# Mutating a minibinder against an Acinetobacter Sel1 repeat protein

The starting design is a 73-residue minibinder that lays two helices across a helical surface of its target, a Sel1 repeat family protein from Acinetobacter.

Starting binder: DPDLDGMTIPELKALFQEVFDKAQADMKELEQLDPTSEAFKARRAFLNARLGRYEEFLDMIVVTILRKEAAAQ

Target: MRSYQRAQHFEHLSVNSFSSLPYTLTEENPNSHQRNAIWYFLNAALQGYSTAQFKLGMLYLNGQLGLEPNLEKAEMWLNLAANQGHIEASNELSKLYYLIKINA

Backbone model:
């Protein structure tokens, strides 16, 4: 839980950060706040917290916090959360599998 | 790099924590360095490069854990 709260803290910092120097933004990887958020979410998820597993699944599904969209990782994280009874993760998995089926 | 495929999930999680702690220390140092200082330019570049390597290694550890978790189902 503490790692998840730290992840949320850095996530909020990454969104609220203001850069008045556009050329600084154009040359950076995801800023250090995004990196911190991702790593703390990973730490919480590996400790077994289904909320963190769901969050990572959604981040990979939507390509947020500087991540490239990755359906394989999204499914794997959502499955871990759903297997622990996380309802929203189960719902998102159903949506994902339905979308894959109708686009096949 | 250690042979990740030969490690158990608990061992992989411990390795993740070890690398995570080292990366966190590097990020903390990087936050303290003046980003406009020419005197620290080489140190900032070194830390960013090492953080990139930690990112790659952490990703490999996570993928290995996820694959082992899936295989256990």

All structures and binding changes described here are computed predictions, not laboratory measurements.

On the binder's first helix, Phe16, Phe20 and Ala23 cover a patch formed by target Trp39, Tyr40, Leu42, Asn43 and Leu46. The second helix also meets target Trp39, through Leu51 and Leu58, and reaches target Trp77 through Val62 and Leu66. Binder Glu55 and Asp59 form salt bridges with target Arg35 and Lys73, respectively.

Each mutant is made from the baseline, the best design so far, and compared with it. Residues belong to the binder unless marked as the target's.

## Leu66Asp

Does Leu66Asp tighten or loosen the modelled complex? It loosens it greatly. Leu66 rests against target Met76 and Trp77, whereas the aspartate mutant has no reliably predicted pose. A short, charged side chain is probably costly to bury against these hydrophobic neighbours. Leucine stays.

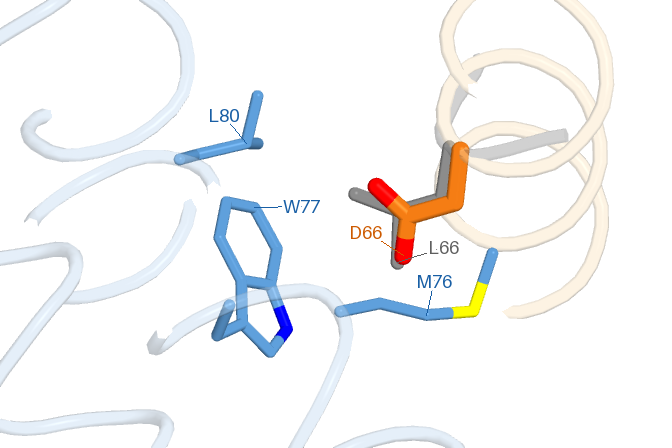
Leu66Asp is overlaid on the baseline pose near target Met76, Trp77 and Leu80, with the old side chain gray, the new one orange and target residues blue. Here and below, any dashes link polar atoms that lie close in one sampled model; the text goes by what most predictions agree on, which may be fewer bonds.

## Gln24Asp

Is Gln24Asp predicted to favour or disfavour binding? It does neither. Aspartate preserves glutamine's hydrogen bond and packing with target Tyr40. Further along the first helix, Met27 reaches that tyrosine, while Glu31 gains a salt bridge to target Arg6 and contact with target Phe10. However, Met27 and Glu55 lose their interactions with target Arg35, so gains and losses may cancel. The baseline is unchanged.

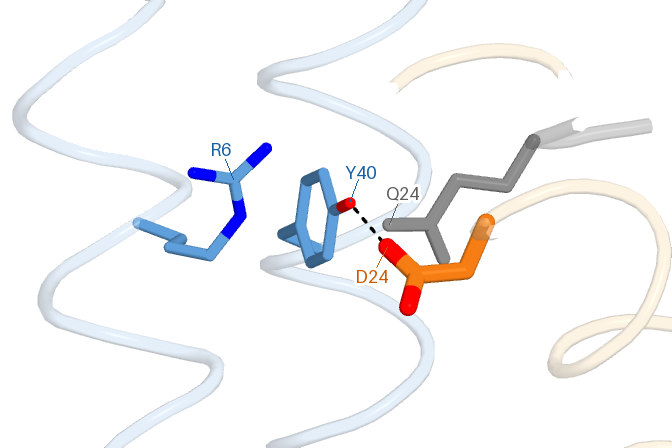
Gln24Asp is shown with target Arg6 and Tyr40.

## Val62Gly

Does Val62Gly leave the target more firmly bound in the prediction? No, far less firmly. Valine fits against target Leu42 and Trp77, but glycine only grazes target Leu46. Removing the side chain probably leaves a gap and may destabilise the second helix. A new hydrogen bond from Asp59 to target Tyr60 does not compensate, and valine is retained.

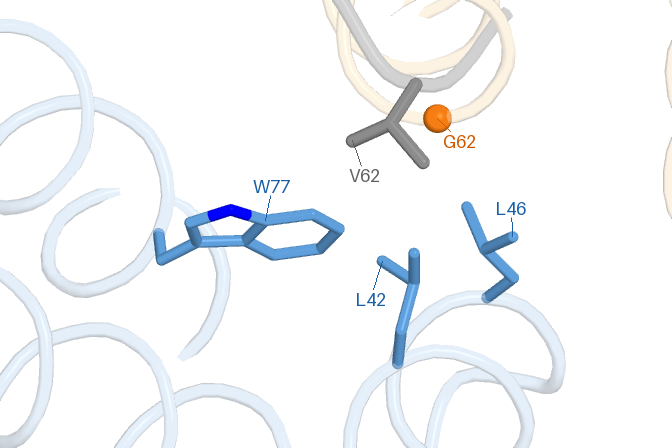
Val62Gly appears beside target Leu42, Leu46 and Trp77.

## Gln24Trp, Glu31Ser and Arg67Tyr

Do Gln24Trp, Glu31Ser and Arg67Tyr together tighten or loosen the computed complex? They loosen it sharply, leaving the binder's placement uncertain. In the baseline, Gln24 hydrogen-bonds to target Tyr40, Glu31 skims target Phe10, Ser32 and Asn36, and Arg67 brushes target Met76. A bulky tryptophan may crowd the target tyrosine, but the three effects cannot be separated. None is kept.

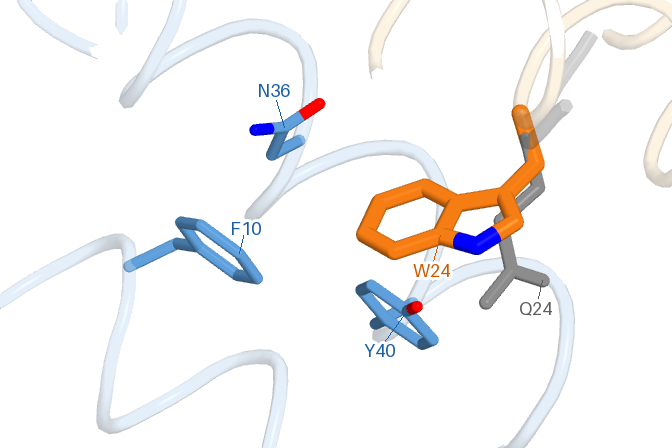
Gln24Trp is drawn with target Phe10, Asn36 and Tyr40.

## Leu51Tyr

Does Leu51Tyr favour or disfavour predicted binding? It disfavours it. Tyrosine keeps leucine's contact with target Trp39 and adds target Arg35. Nearby, Tyr54 gains contact with target Trp39, while Met27 loses target Arg35. These contacts do not clearly explain the decline, and leucine remains.

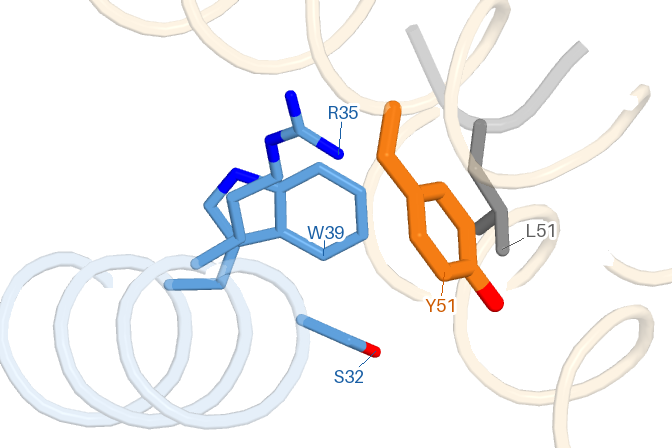
Leu51Tyr is shown near target Ser32, Arg35 and Trp39.

## Phe20Val, Asp59Gln and Gln73Asn

Is the target expected to be held more firmly with Phe20Val, Asp59Gln and Gln73Asn? No, much less firmly, and no dependable pose emerges. The mutant removes both the ring lying against target Trp39, Tyr40 and Asn43 and the charge paired with target Lys73. Either loss could matter more than shortening the terminal Gln73, which scarcely reaches target Asn83. All three mutations are dropped.

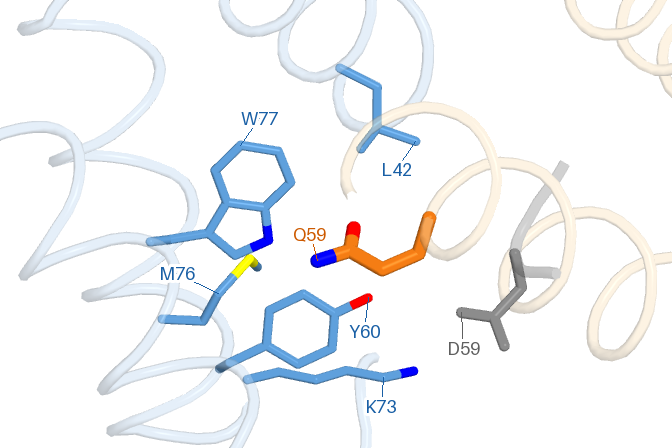
Asp59Gln appears with target Leu42, Tyr60, Lys73, Met76 and Trp77.

## Leu58Tyr

In the model, does Leu58Tyr tighten or loosen the complex? It tightens it. From the middle of the second helix, leucine contacts target Trp39, and tyrosine extends to target Leu42 as well. Phe16 and Val19 now meet target Trp39, although Leu51 loses it, and Met27 trades target Arg35 for target Tyr40. The longer side chain plausibly fills the space beside the tryptophan more fully. This mutant becomes the baseline.

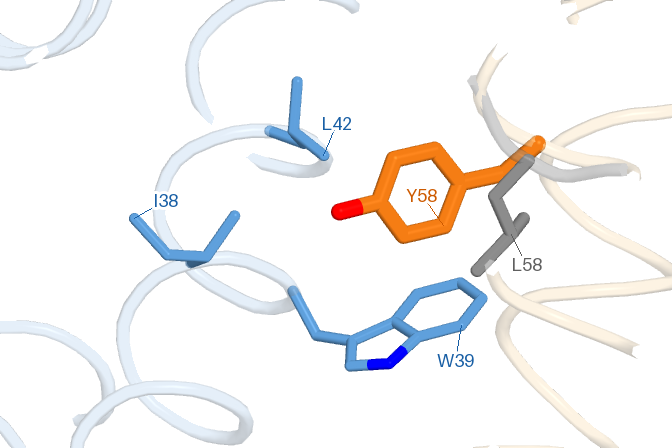
Leu58Tyr is drawn beside target Ile38, Trp39 and Leu42.

## Leu66Arg

Is Leu66Arg computed to favour or disfavour binding? It strongly disfavours it. Arginine keeps target Met76 but exchanges target Trp77 for target Leu80. Among other shifts, Lys13 loses its hydrogen bond to the backbone of target Leu46. Since aspartate also fares badly here, the site seems to need a hydrophobic side chain rather than either charge. Leu66 stays.

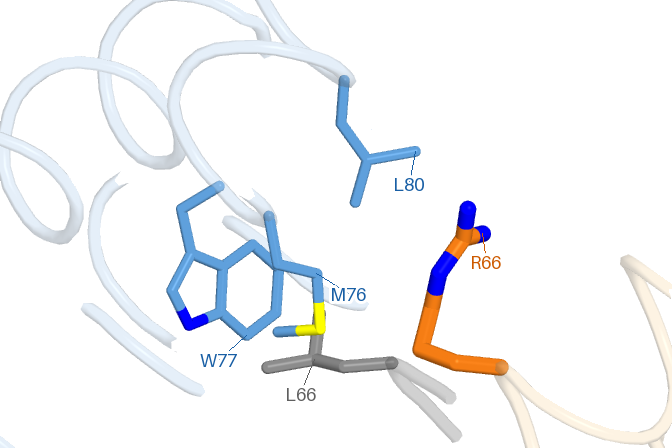
Leu66Arg is shown with target Met76, Trp77 and Leu80.

## Ala49Glu

Does Ala49Glu give a firmer predicted hold on the target? No, the hold is about the same. Neither residue at this second-helix position makes steady contact with the target, which probably explains why the added charge matters little. The mutation is not carried forward.

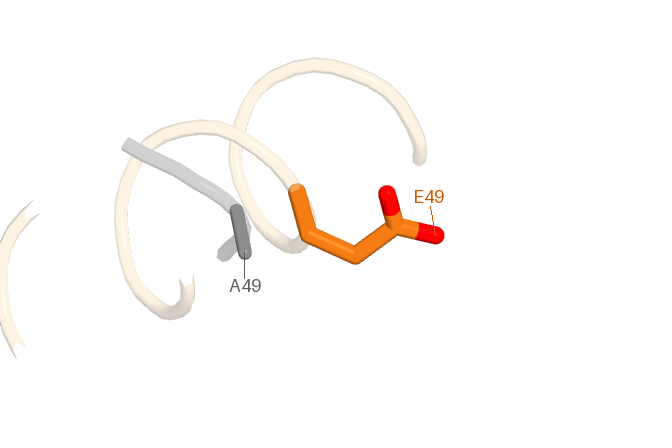
Ala49Glu is shown with no target residue close enough to draw.

## Lys41Arg

Does Lys41Arg tighten or loosen the modelled complex? Neither to any clear degree. Lysine, early in the second helix, only brushes Glu28 in a target loop, while arginine lies against it and forms a salt bridge. Competition from water may leave such a peripheral ion pair worth little. Lysine is retained.

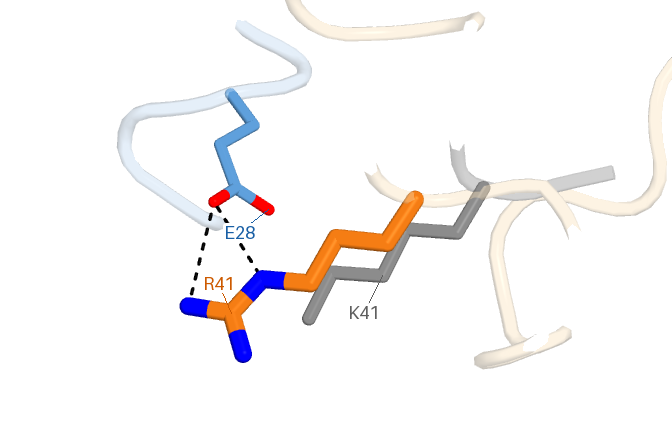
Lys41Arg appears next to target Glu28.

## Gln24Val, Met27Ala and Val62Tyr

Do Gln24Val, Met27Ala and Val62Tyr favour or disfavour binding in the prediction? They disfavour it heavily, and the binder cannot be placed with confidence. Valine cannot supply Gln24's hydrogen bond to target Tyr40, and alanine lacks Met27's reach across target Asn36, Trp39 and Tyr40. Tyrosine may also overfill Val62's space against target Leu42 and Trp77. Any of these could contribute, and the baseline stands.

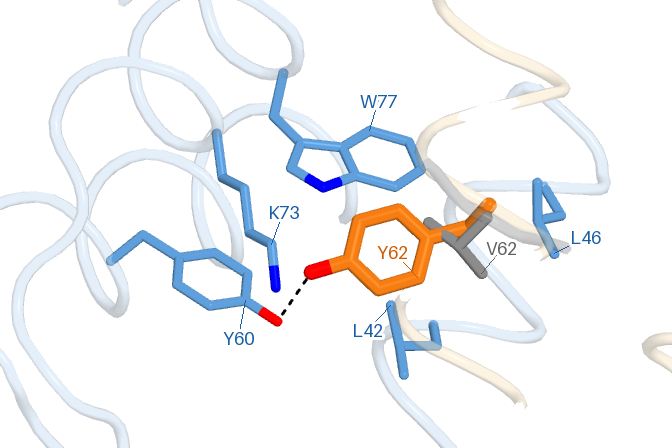
Val62Tyr is drawn with target Leu42, Leu46, Tyr60, Lys73 and Trp77.

## Pro35Leu

Is the target modelled as more firmly bound with Pro35Leu? No, about as firmly. Proline, in the loop between the binder's helices, has no steady target contact in this baseline. Leucine just grazes target Tyr23, probably burying too little surface to matter. Proline stays.

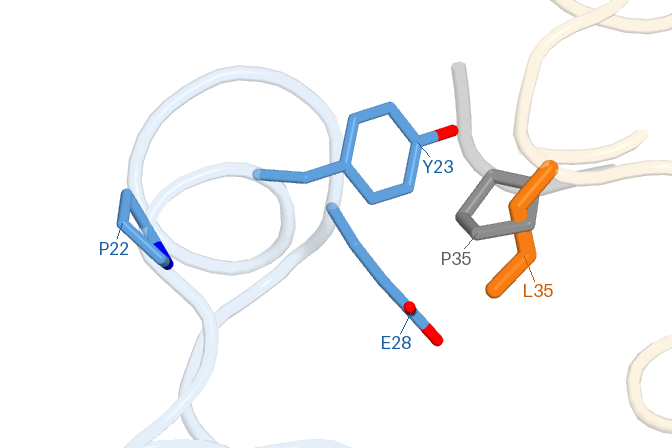
Pro35Leu is shown near target Pro22, Tyr23 and Glu28.

## Gln24Asp alongside Tyr58

With Tyr58 now present, does Gln24Asp tighten or loosen the predicted complex? It tightens it. Aspartate again preserves the hydrogen bond and packing with target Tyr40, and Glu31 again gains a salt bridge to target Arg6. This time no contacts are lost in exchange, which may explain why a previously neutral mutation helps. Asp24 joins Tyr58 in the baseline.

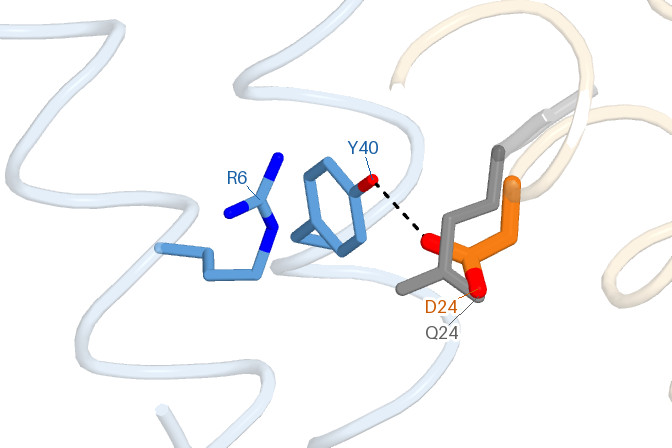
Gln24Asp appears beside target Arg6 and Tyr40.

## Tyr58Arg, Met60Arg and Val63Asp

Are Tyr58Arg, Met60Arg and Val63Asp expected to favour or disfavour binding? Together they favour it. Arg58 retains tyrosine's contacts with target Trp39 and Leu42, plausibly because its long chain and flat tip can also lie against such groups. Val63 hardly reaches target Lys73, whereas Asp63 forms a salt bridge to it, replacing the one from Asp59. Position 60 has no steady target contact before or after, and Phe16 loses target Trp39. No single mutation can take the credit, and all three enter the baseline.

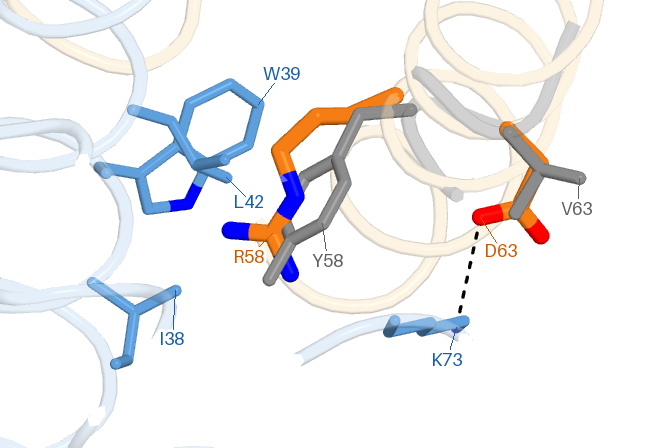
Tyr58Arg and Val63Asp are drawn with target Ile38, Trp39, Leu42 and Lys73.

## Phe20Glu, Glu55Gln and Arg58Asp

Do Phe20Glu, Glu55Gln and Arg58Asp leave the target more firmly bound in the model? No, far less firmly, with no trustworthy pose. In the baseline, Phe20 and Arg58 both press against target Trp39, while Glu55 only skims it and target Arg35. Placing two carboxylates beside the tryptophan probably spoils this packing, though no mutation is tested alone. The set is discarded.

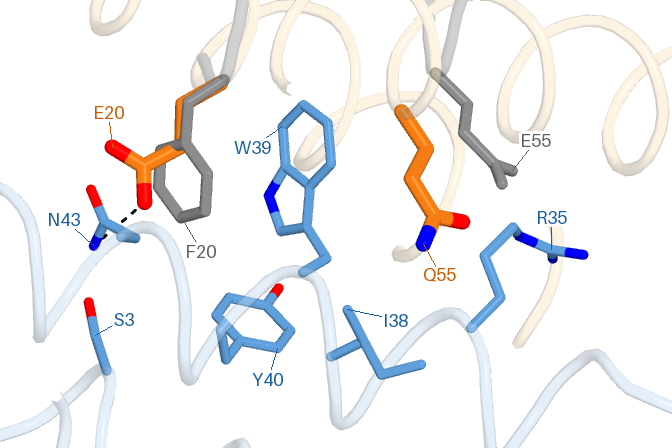
Phe20Glu and Glu55Gln are shown with target residues including Arg35, Trp39, Tyr40 and Asn43.

## Gln73Leu

Does Gln73Leu tighten or loosen the computed complex? Neither appreciably. In this baseline the terminal glutamine hydrogen-bonds to target Asn83, which leucine merely brushes. A bond at a potentially mobile chain end seems to contribute little. Glutamine remains.

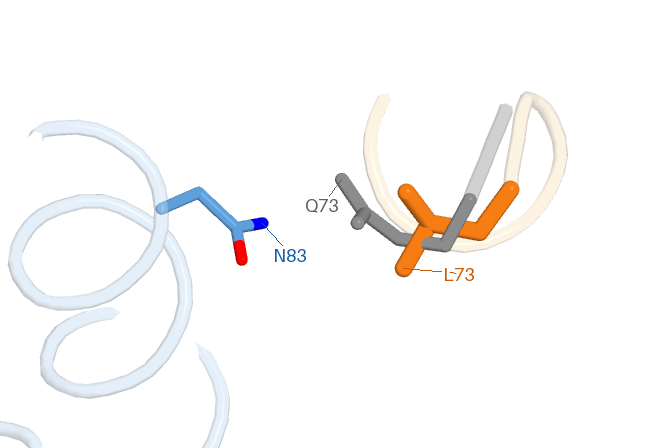
Gln73Leu appears beside target Asn83.

## Phe20Val, Asp24Glu and Leu66Ala

Do Phe20Val, Asp24Glu and Leu66Ala favour or disfavour predicted binding? They disfavour it greatly, and the pose shifts. Val20 keeps target Trp39 but loses target Tyr40 and Asn43, while Ala66 keeps target Met76 but loses target Trp77. Glu24 still hydrogen-bonds to target Tyr40 and takes over Glu31's salt bridge to target Arg6. Shrinking two hydrophobic side chains is a likely cause, although Glu24 may contribute. None is kept.

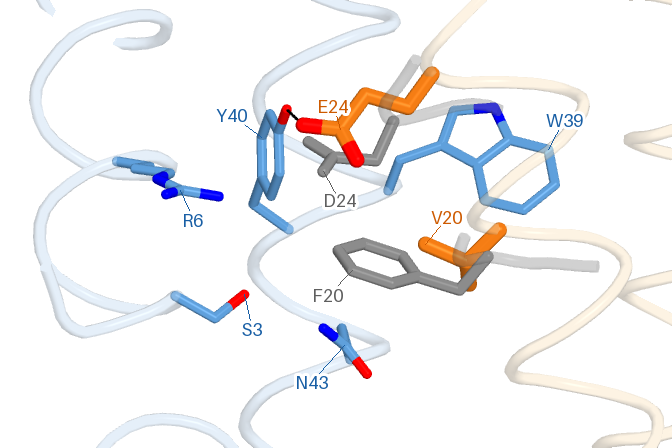
Phe20Val and Asp24Glu are drawn with target Ser3, Arg6, Trp39, Tyr40 and Asn43.

## What this target wants from a binder

The best design differs from the start by Gln24Asp, Leu58Arg, Met60Arg and Val63Asp, and its predicted binding is far better.

Final binder: DPDLDGMTIPELKALFQEVFDKADADMKELEQLDPTSEAFKARRAFLNARLGRYEEFRDRIVDTILRKEAAAQ

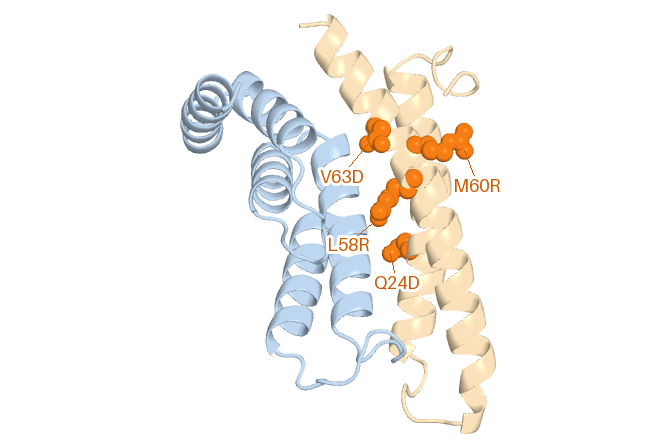
The final complex has the target in pale blue and the binder in pale orange, with side chains that differ from the start as orange spheres.

The predictions favour a binder that surrounds target Trp39 and continues its packing across target Leu42 and Leu46 to target Met76 and Trp77. That suggests keeping the aromatic rings of Phe16 and Phe20, a compact hydrophobic residue at 62 and leucine at 66, although Phe16 is never mutated and Phe20 changes only in combinations. Position 58 suits a long side chain that reaches both target Trp39 and Leu42, such as tyrosine or, with its accompanying mutations, arginine.

Around this core, the favoured design pairs Asp24 with target Tyr40, Glu31 with target Arg6 and Asp63 with target Lys73. The benefit of Asp24 depends on the rest of the binder, and the mutations tried at 35, 41, 49 and 73 make little difference.

The predictions argue against either charge at 66, glycine at 62 and tyrosine at 51. They also disfavour combinations that shrink Phe20, put acidic residues at 20 and 58, or place a bulky ring at 24 or 62.